User: The target is 8-oxo-dGTP diphosphatase from Bacteroidota.

Target sequence: MKTIEVVAALVEVEDLILIVQRKEDAKAYKSLKWEFPGGKVEEGERPEDAVVREVKEELQIDIEPVEPLGRVVYAYPDVNVDLTLFHCALVDGLPIMKEHNDLSWSHKSLLHTYDWSAADRELLELAGWLD

Starting minibinder: QKLTPSEWVTLQMELIFIMIKVRKELDPRASEGREQSERYALIAHDVMQEYRRSPGSSADEVVEEFRERLRQ

The two are predicted to dock like this:
Amino acid sequence: MKTIEVVAALVEVEDLILIVQRKEDAKAYKSLKWEFPGGKVEEGERPEDAVVREVKEELQIDIEPVEPLGRVVYAYPDVNVDLTLFHCALVDGLPIMKEHNDLSWSHKSLLHTYDWSAADRELLELAGWLD
Amino acid sequence: QKLTPSEWVTLQMELIFIMIKVRKELDPRASEGREQSERYALIAHDVMQEYRRSPGSSADEVVEEFRERLRQ
């Protein structure tokens, strides 16, 4: 089973956290799940650079990673995901919704109401943000 | 009135910009500033969810409802 390195951004502005919903997908574990924006780290790329690149590509905003918040390795049926979550500041831009089904700026206390991707759910559980 | 995806994101950002402006008017040394910032964020979330549940209002009406709740 191969493992892919993935990074994601917790972008926080005014105590609201940017989260996104994936579009419908043939794989049930992905379809319409909520997640932090992010993507795969490319060969030779630093994780911090990958998260900036992915968020710019997906949402057209500029972010600055401040610090890593957590990391999990999650085993999906067809792939292992090594996911690192970064706390990020919004530097510039307004997000656009071109690759996602939905987008929400959510308060931390309400994150539990979303149907999270499994890897992201595990990160949030470890941080104590789903209780 | 149902917003397009772009209009939905813009509305959310407008509420955030209002909170930024209101926070700048708070005394940063006052102990209640942090509690008020968190309260404003929860109000913003509630207003956005109420709209998504029953989208009859215009974006401007949602913004005005948010401003009114901030005054209370």

Reply: All structures and effects on binding here are computed, so they are presumably reasonable guesses rather than measurements.

User: Binder I16, in helix 1, packs against target V13, L16 and W105. Could I16W weaken the interaction?

Reply: Yes, the prediction is much weaker binding, so the starting design remains the running best. No reliable bound arrangement emerges. Tryptophan's large, rigid ring probably cannot fit this hydrophobic site.

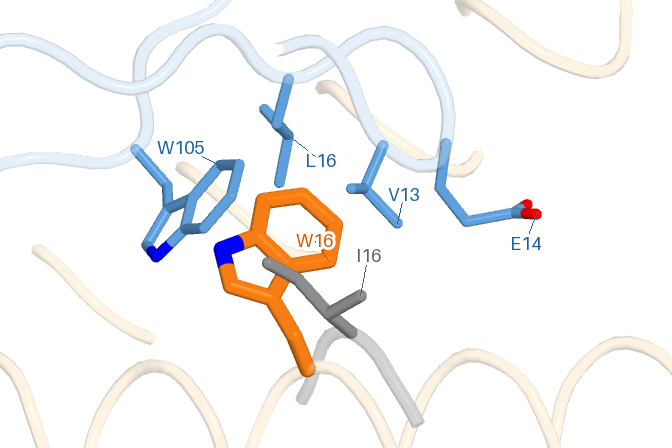
I16W overlaid on the earlier pose near target V13, L16 and W105, with the old side chain gray, the new one orange and target residues blue. Here and below, any dashes link polar atoms that lie close in one sampled model; the text counts only contacts that most of the models share.

User: Binder I20, also in helix 1, rests against target E14. Is I20T a favourable change?

Reply: No, it is predicted to be unfavourable and is dropped. Threonine keeps the contact and adds a hydrogen bond to E14, but that exposed bond may not repay the loss of nonpolar surface.

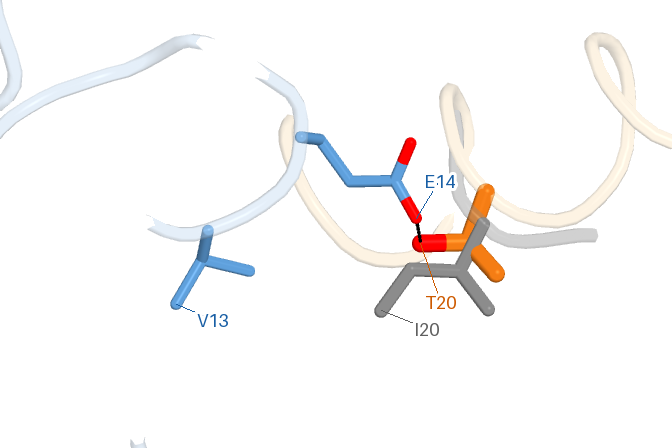
I20T beside target V13 and E14.

User: Binder V9 packs on target P95 and L103, while binder E38, in helix 2, touches target H107. How would a version with V9S+E38K compare?

Reply: Its expected affinity is lower, so neither substitution is kept. S9 trades its packing for a hydrogen bond to the P95 backbone, and K38 still touches H107. The pair doesn't reveal which is responsible.

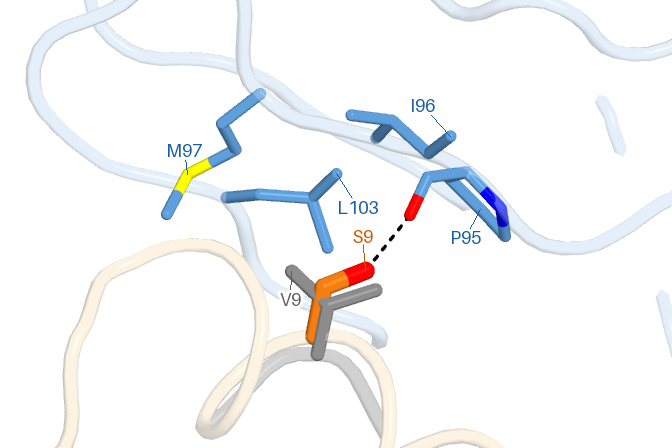
V9S near target P95, M97 and L103.

User: Back at binder I16, against target V13, L16 and W105: does I16L tighten or loosen the modelled complex?

Reply: It loosens it greatly, leaving no trustworthy pose, and is discarded. Leucine matches isoleucine in size but branches farther from the backbone, so shape seems to matter here.

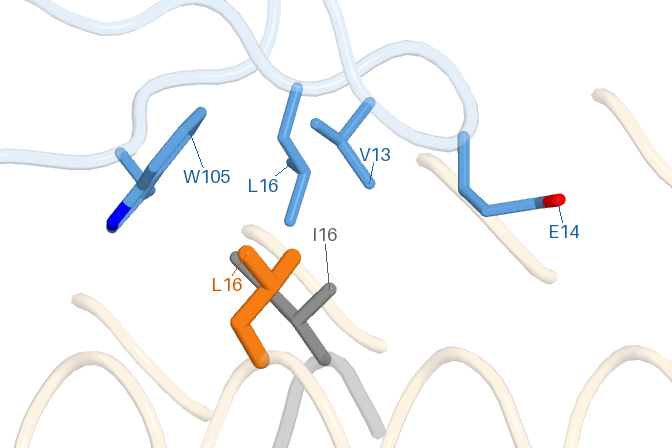
I16L near target V13, L16 and W105.

User: Binder E38 touches target H107, and binder A44, in the same helix, grazes target L16. Could E38K+A44L boost affinity?

Reply: Yes, the predicted gain is large, and this becomes the running best. K38 stays on H107, while L44 only brushes L16 and W105. Elsewhere, binder V9 gains target M97 and binder R52 bonds to the target's L103 backbone, although binder W8, Q12 and F17 lose some contacts. Leucine may help seat the helices, but the contacts don't explain so large a gain, and neither substitution is isolated.

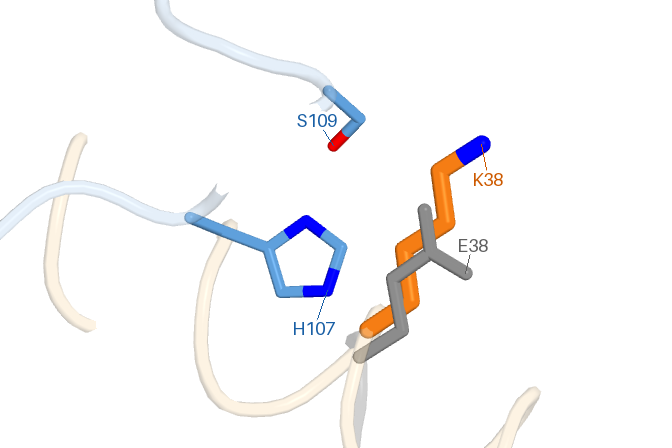
E38K near target H107 and S109, with the old binder overlaid on the new pose.

User: Binder I16 now packs on target L16 and W105. I16E: good idea or bad idea?

Reply: Bad idea by the predictions: binding drops sharply, so I16 stays. There is no dependable pose. Burying a carboxylate among nonpolar side chains probably costs too much lost hydration.

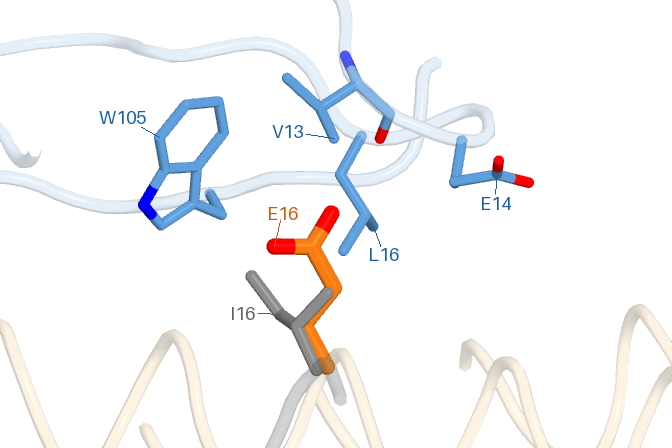
I16E near target V13, L16 and W105.

User: Binder I20 touches target E14. Binder R52, in helix 2, forms a salt bridge with target D102 and a hydrogen bond to the L103 backbone. Could I20K+R52H weaken the interaction?

Reply: Yes, it likely weakens it a great deal, and both are dropped. K20 touches E14 without forming a salt bridge. H52 hydrogen-bonds to D102 but loses the salt bridge and backbone bond, and binder Q12 loses its bond to the target's W105 backbone. A shorter, mostly neutral histidine may be a poor substitute for arginine, though K20 could share the blame.

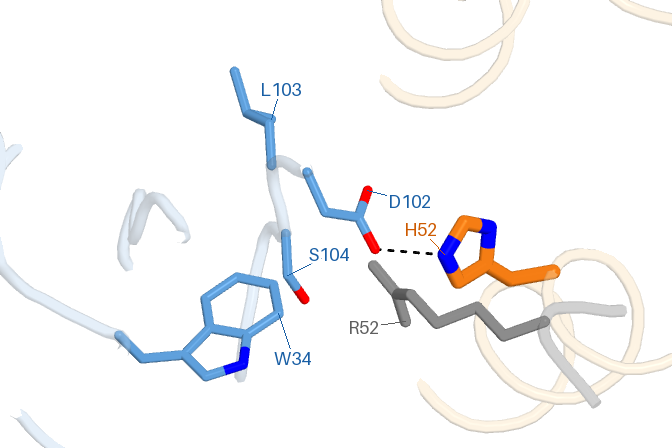
R52H near target D102, L103 and S104.

User: Binder V9 now packs on target P95 and M97. Is V9S alone favourable?

Reply: It is predicted to be neutral, and V9 stays. Serine again bonds to the P95 backbone, perhaps offsetting the lost packing. The background has changed since V9S+E38K, so this doesn't settle that earlier loss.

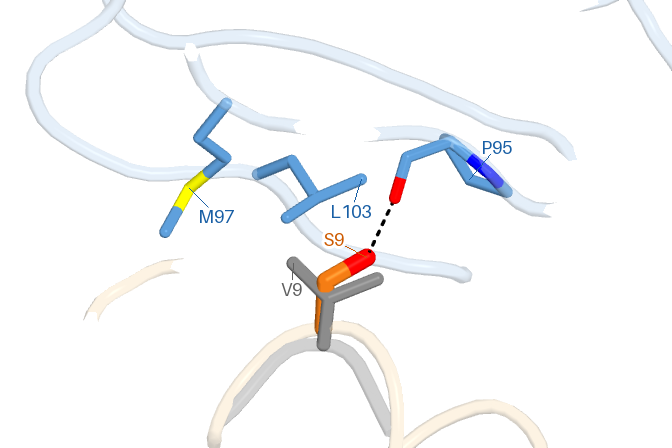
V9S beside target P95, M97 and L103.

User: Binder W8 packs on target M97 and hydrogen-bonds to D102, and binder K38 touches target H107. Imagine W8F+K38I. How does affinity compare?

Reply: Computed affinity is roughly unchanged, and the running best stands. F8, lacking tryptophan's ring NH, only skims M97, D102 and L103, and I38 hardly reaches H107. Binder R52 adds packing on D102. The original contacts look dispensable, unless opposing effects cancel.

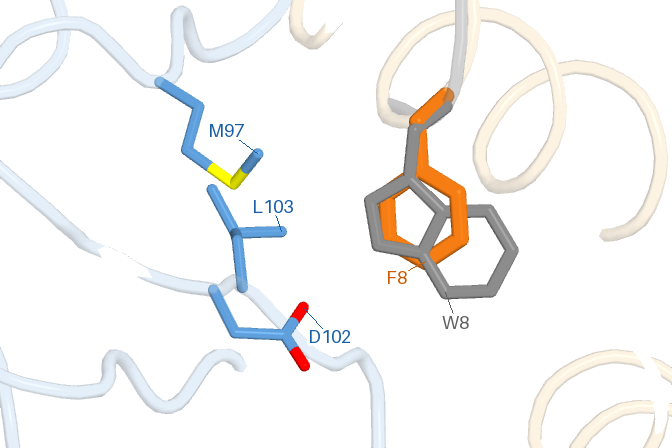
W8F near target M97, D102 and L103.

User: Binder R52 holds target D102 and the L103 backbone. Does R52D tighten or loosen the modelled complex?

Reply: It loosens it markedly and is rejected. D52 makes no lasting contact with the target. Aspartate is short, cannot donate those hydrogen bonds and probably repels D102.

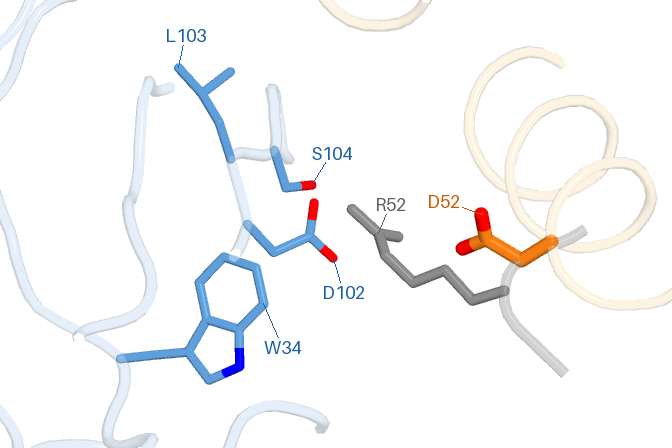
R52D near target D102, L103 and S104.

User: Could I16M boost binding, given binder I16's packing on target L16 and W105?

Reply: No, predicted binding stays level, so I16 is retained. Methionine keeps that packing and also reaches target V13. Its flexible, unbranched chain can presumably adapt where leucine and tryptophan cannot.

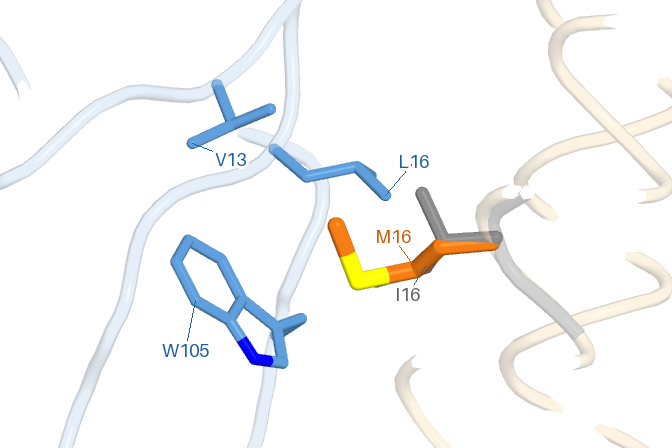
I16M beside target V13, L16 and W105.

User: Binder K38 lies against target H107. K38Q: good idea or bad?

Reply: Neither. Modelled binding holds steady, and K38 stays. Glutamine touches H107 too, so a positive charge seems unnecessary. That hints that A44L mattered in the earlier gain, though removing the glutamate may also have helped.

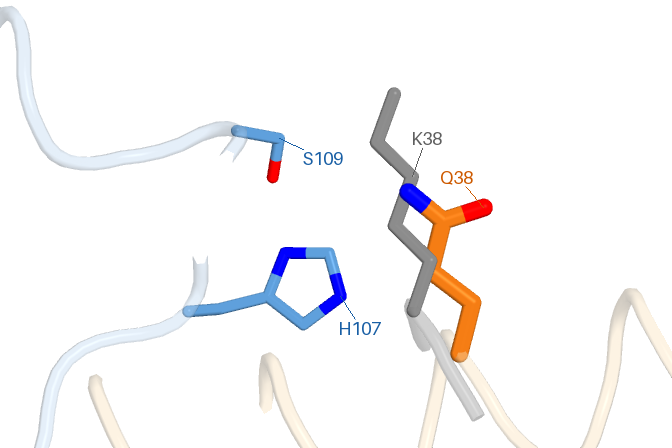
K38Q near target H107 and S109.

User: Binder V9 packs on target P95 and M97, and binder R52 pairs with target D102 and the L103 backbone. Could V9F+R52M weaken the interaction?

Reply: Yes, severely in the prediction, and neither is kept. No credible pose remains. Methionine cannot form the salt bridge, and phenylalanine may crowd the target's P95 loop. Either could be responsible, although every variant replacing R52 has fared badly.

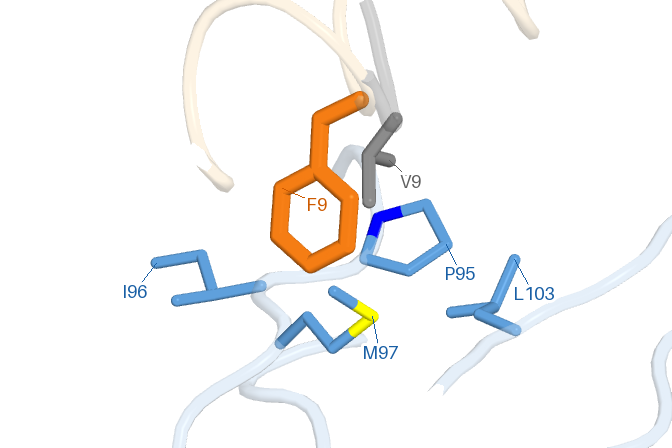
V9F overlaid on the earlier pose near target P95, M97 and L103.

User: Binder R23, in helix 1, forms a salt bridge with target E14. Is R23K favourable?

Reply: It is expected to be neither favourable nor harmful, so R23 stays. Lysine only grazes E14 and D15, and binder K38 slips off target H107. The salt bridge may add little, or a nearby positive charge may suffice.

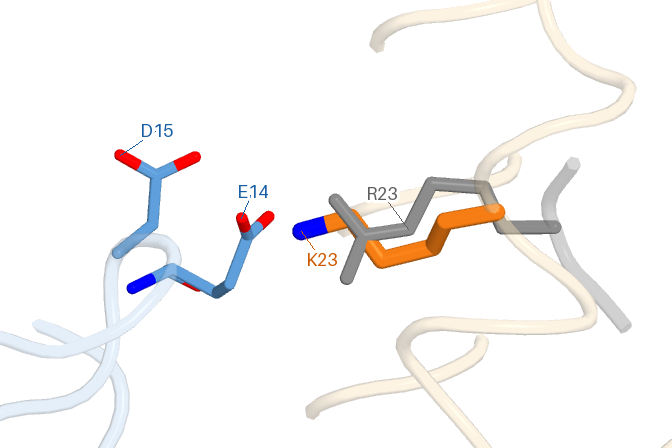
R23K near target E14 and D15.

User: Suppose the running best differs only by I16V, at the binder position packing on target L16 and W105. How does affinity compare?

Reply: Predicted affinity is higher, making this the new running best. Valine keeps that packing, and binder Q12 now packs on target L103. Valine branches next to the backbone, like isoleucine, but is one carbon smaller, which may let the helix settle more comfortably.

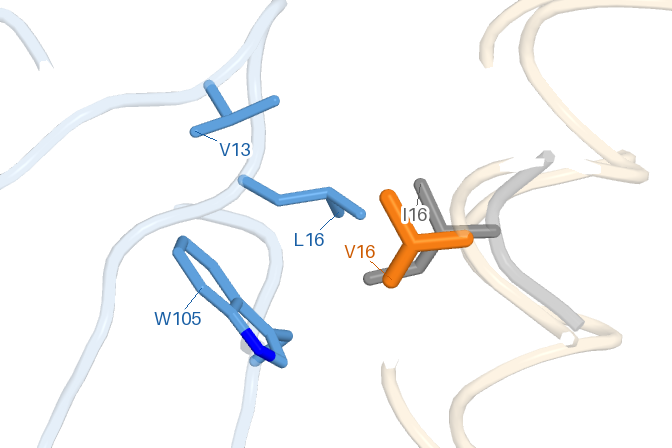
I16V beside target V13, L16 and W105.

User: Binder I20 touches target E14, while binder G33, in helix 2, has no stable target contact. Does I20T+G33R tighten or loosen the modelled complex?

Reply: It loosens it, and both are dropped. T20 still touches E14, and R33 finds no steady partner. I20T alone was unfavourable earlier, so lost nonpolar surface is a plausible cause, while G33R's share is unknown.

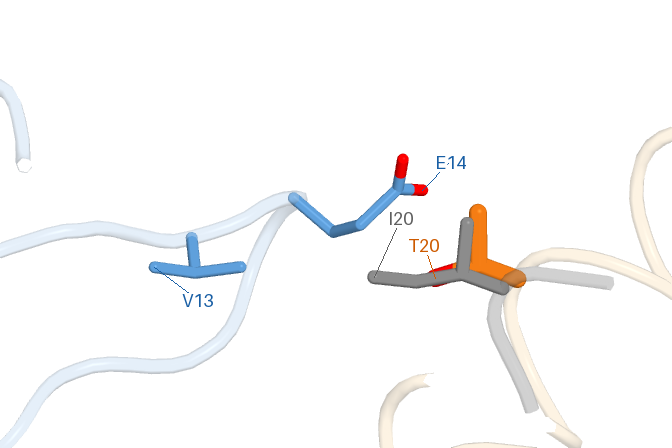
I20T near target V13 and E14.

User: Binder S6, in helix 1, makes no steady target contact. Could S6A boost binding?

Reply: No, binding likely stays level, and S6 remains. Alanine doesn't engage the target either, which probably explains the indifference.

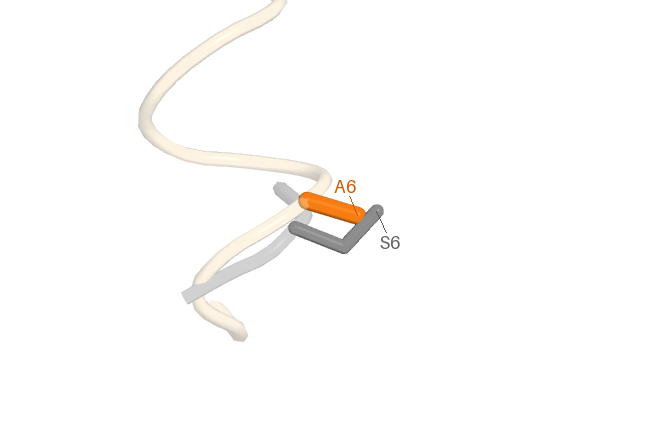
S6A, with no target residue close enough to draw.

User: Binder P28, in the loop, and binder G33 both lack steady target contacts. P28L+G33R: good idea or bad?

Reply: Bad idea, as predicted binding drops, so the running best stands. Neither new residue engages the target. Binder S37 gains a hydrogen bond to target D15 and binder L44 packs on target L16, so contacts don't explain the loss. Proline and glycine have unusual backbone preferences, and replacing them might disturb how the helices join.

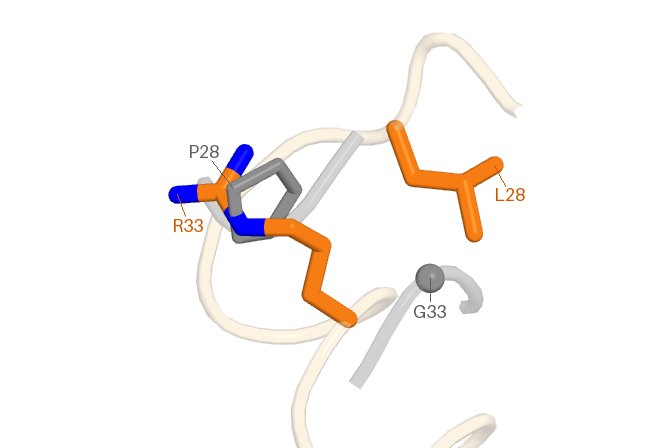
P28L+G33R, with the old binder overlaid on the new pose and no target residue close enough to draw.

User: Which design is best overall, and what does this target want from a binder?

Reply: The best carries I16V+E38K+A44L. It is predicted to bind far better than the starting design, with a confidently modelled interface.

Final sequence: QKLTPSEWVTLQMELVFIMIKVRKELDPRASEGREQSKRYALILHDVMQEYRRSPGSSADEVVEEFRERLRQ

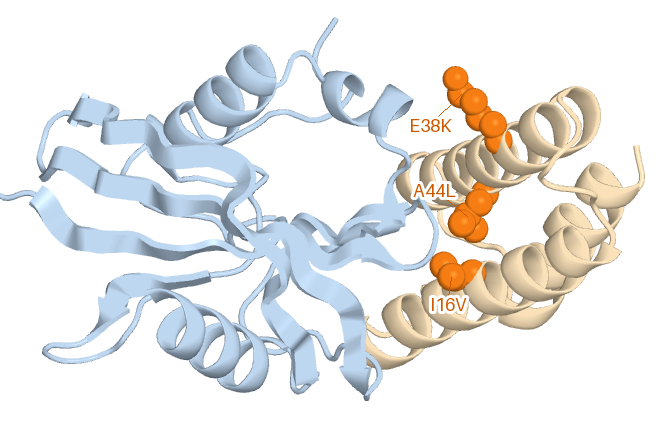
The final complex, with the target pale blue, the binder pale orange and side chains differing from the start as orange spheres.

The predictions favor a compact nonpolar residue at binder position 16, against target L16 and W105. Valine does best, isoleucine and methionine are tolerated, and leucine, tryptophan and glutamate should be avoided. They also favor arginine at binder 52, whose reach and charge suit target D102 and allow hydrogen bonds to S104 and the L103 backbone. Isoleucine is preferred to threonine at binder 20, beside target E14. K38 and L44 are worth keeping together, though glutamine also serves at 38.

Binder Q12 bonds to the target's L103 and W105 backbone, binder M13 packs on target L94, P95 and W105, and binder L42 and H45 cover target L110. These look central, but no variant tests them. Binder positions 6, 8, 9 and 23 tolerate certain modest changes, whereas the variants with phenylalanine at 9, or with P28 or G33 replaced, lose predicted affinity, always as part of a pair. Overall, the predictions favor a close nonpolar fit around target L16 and W105, together with an intact salt bridge to D102.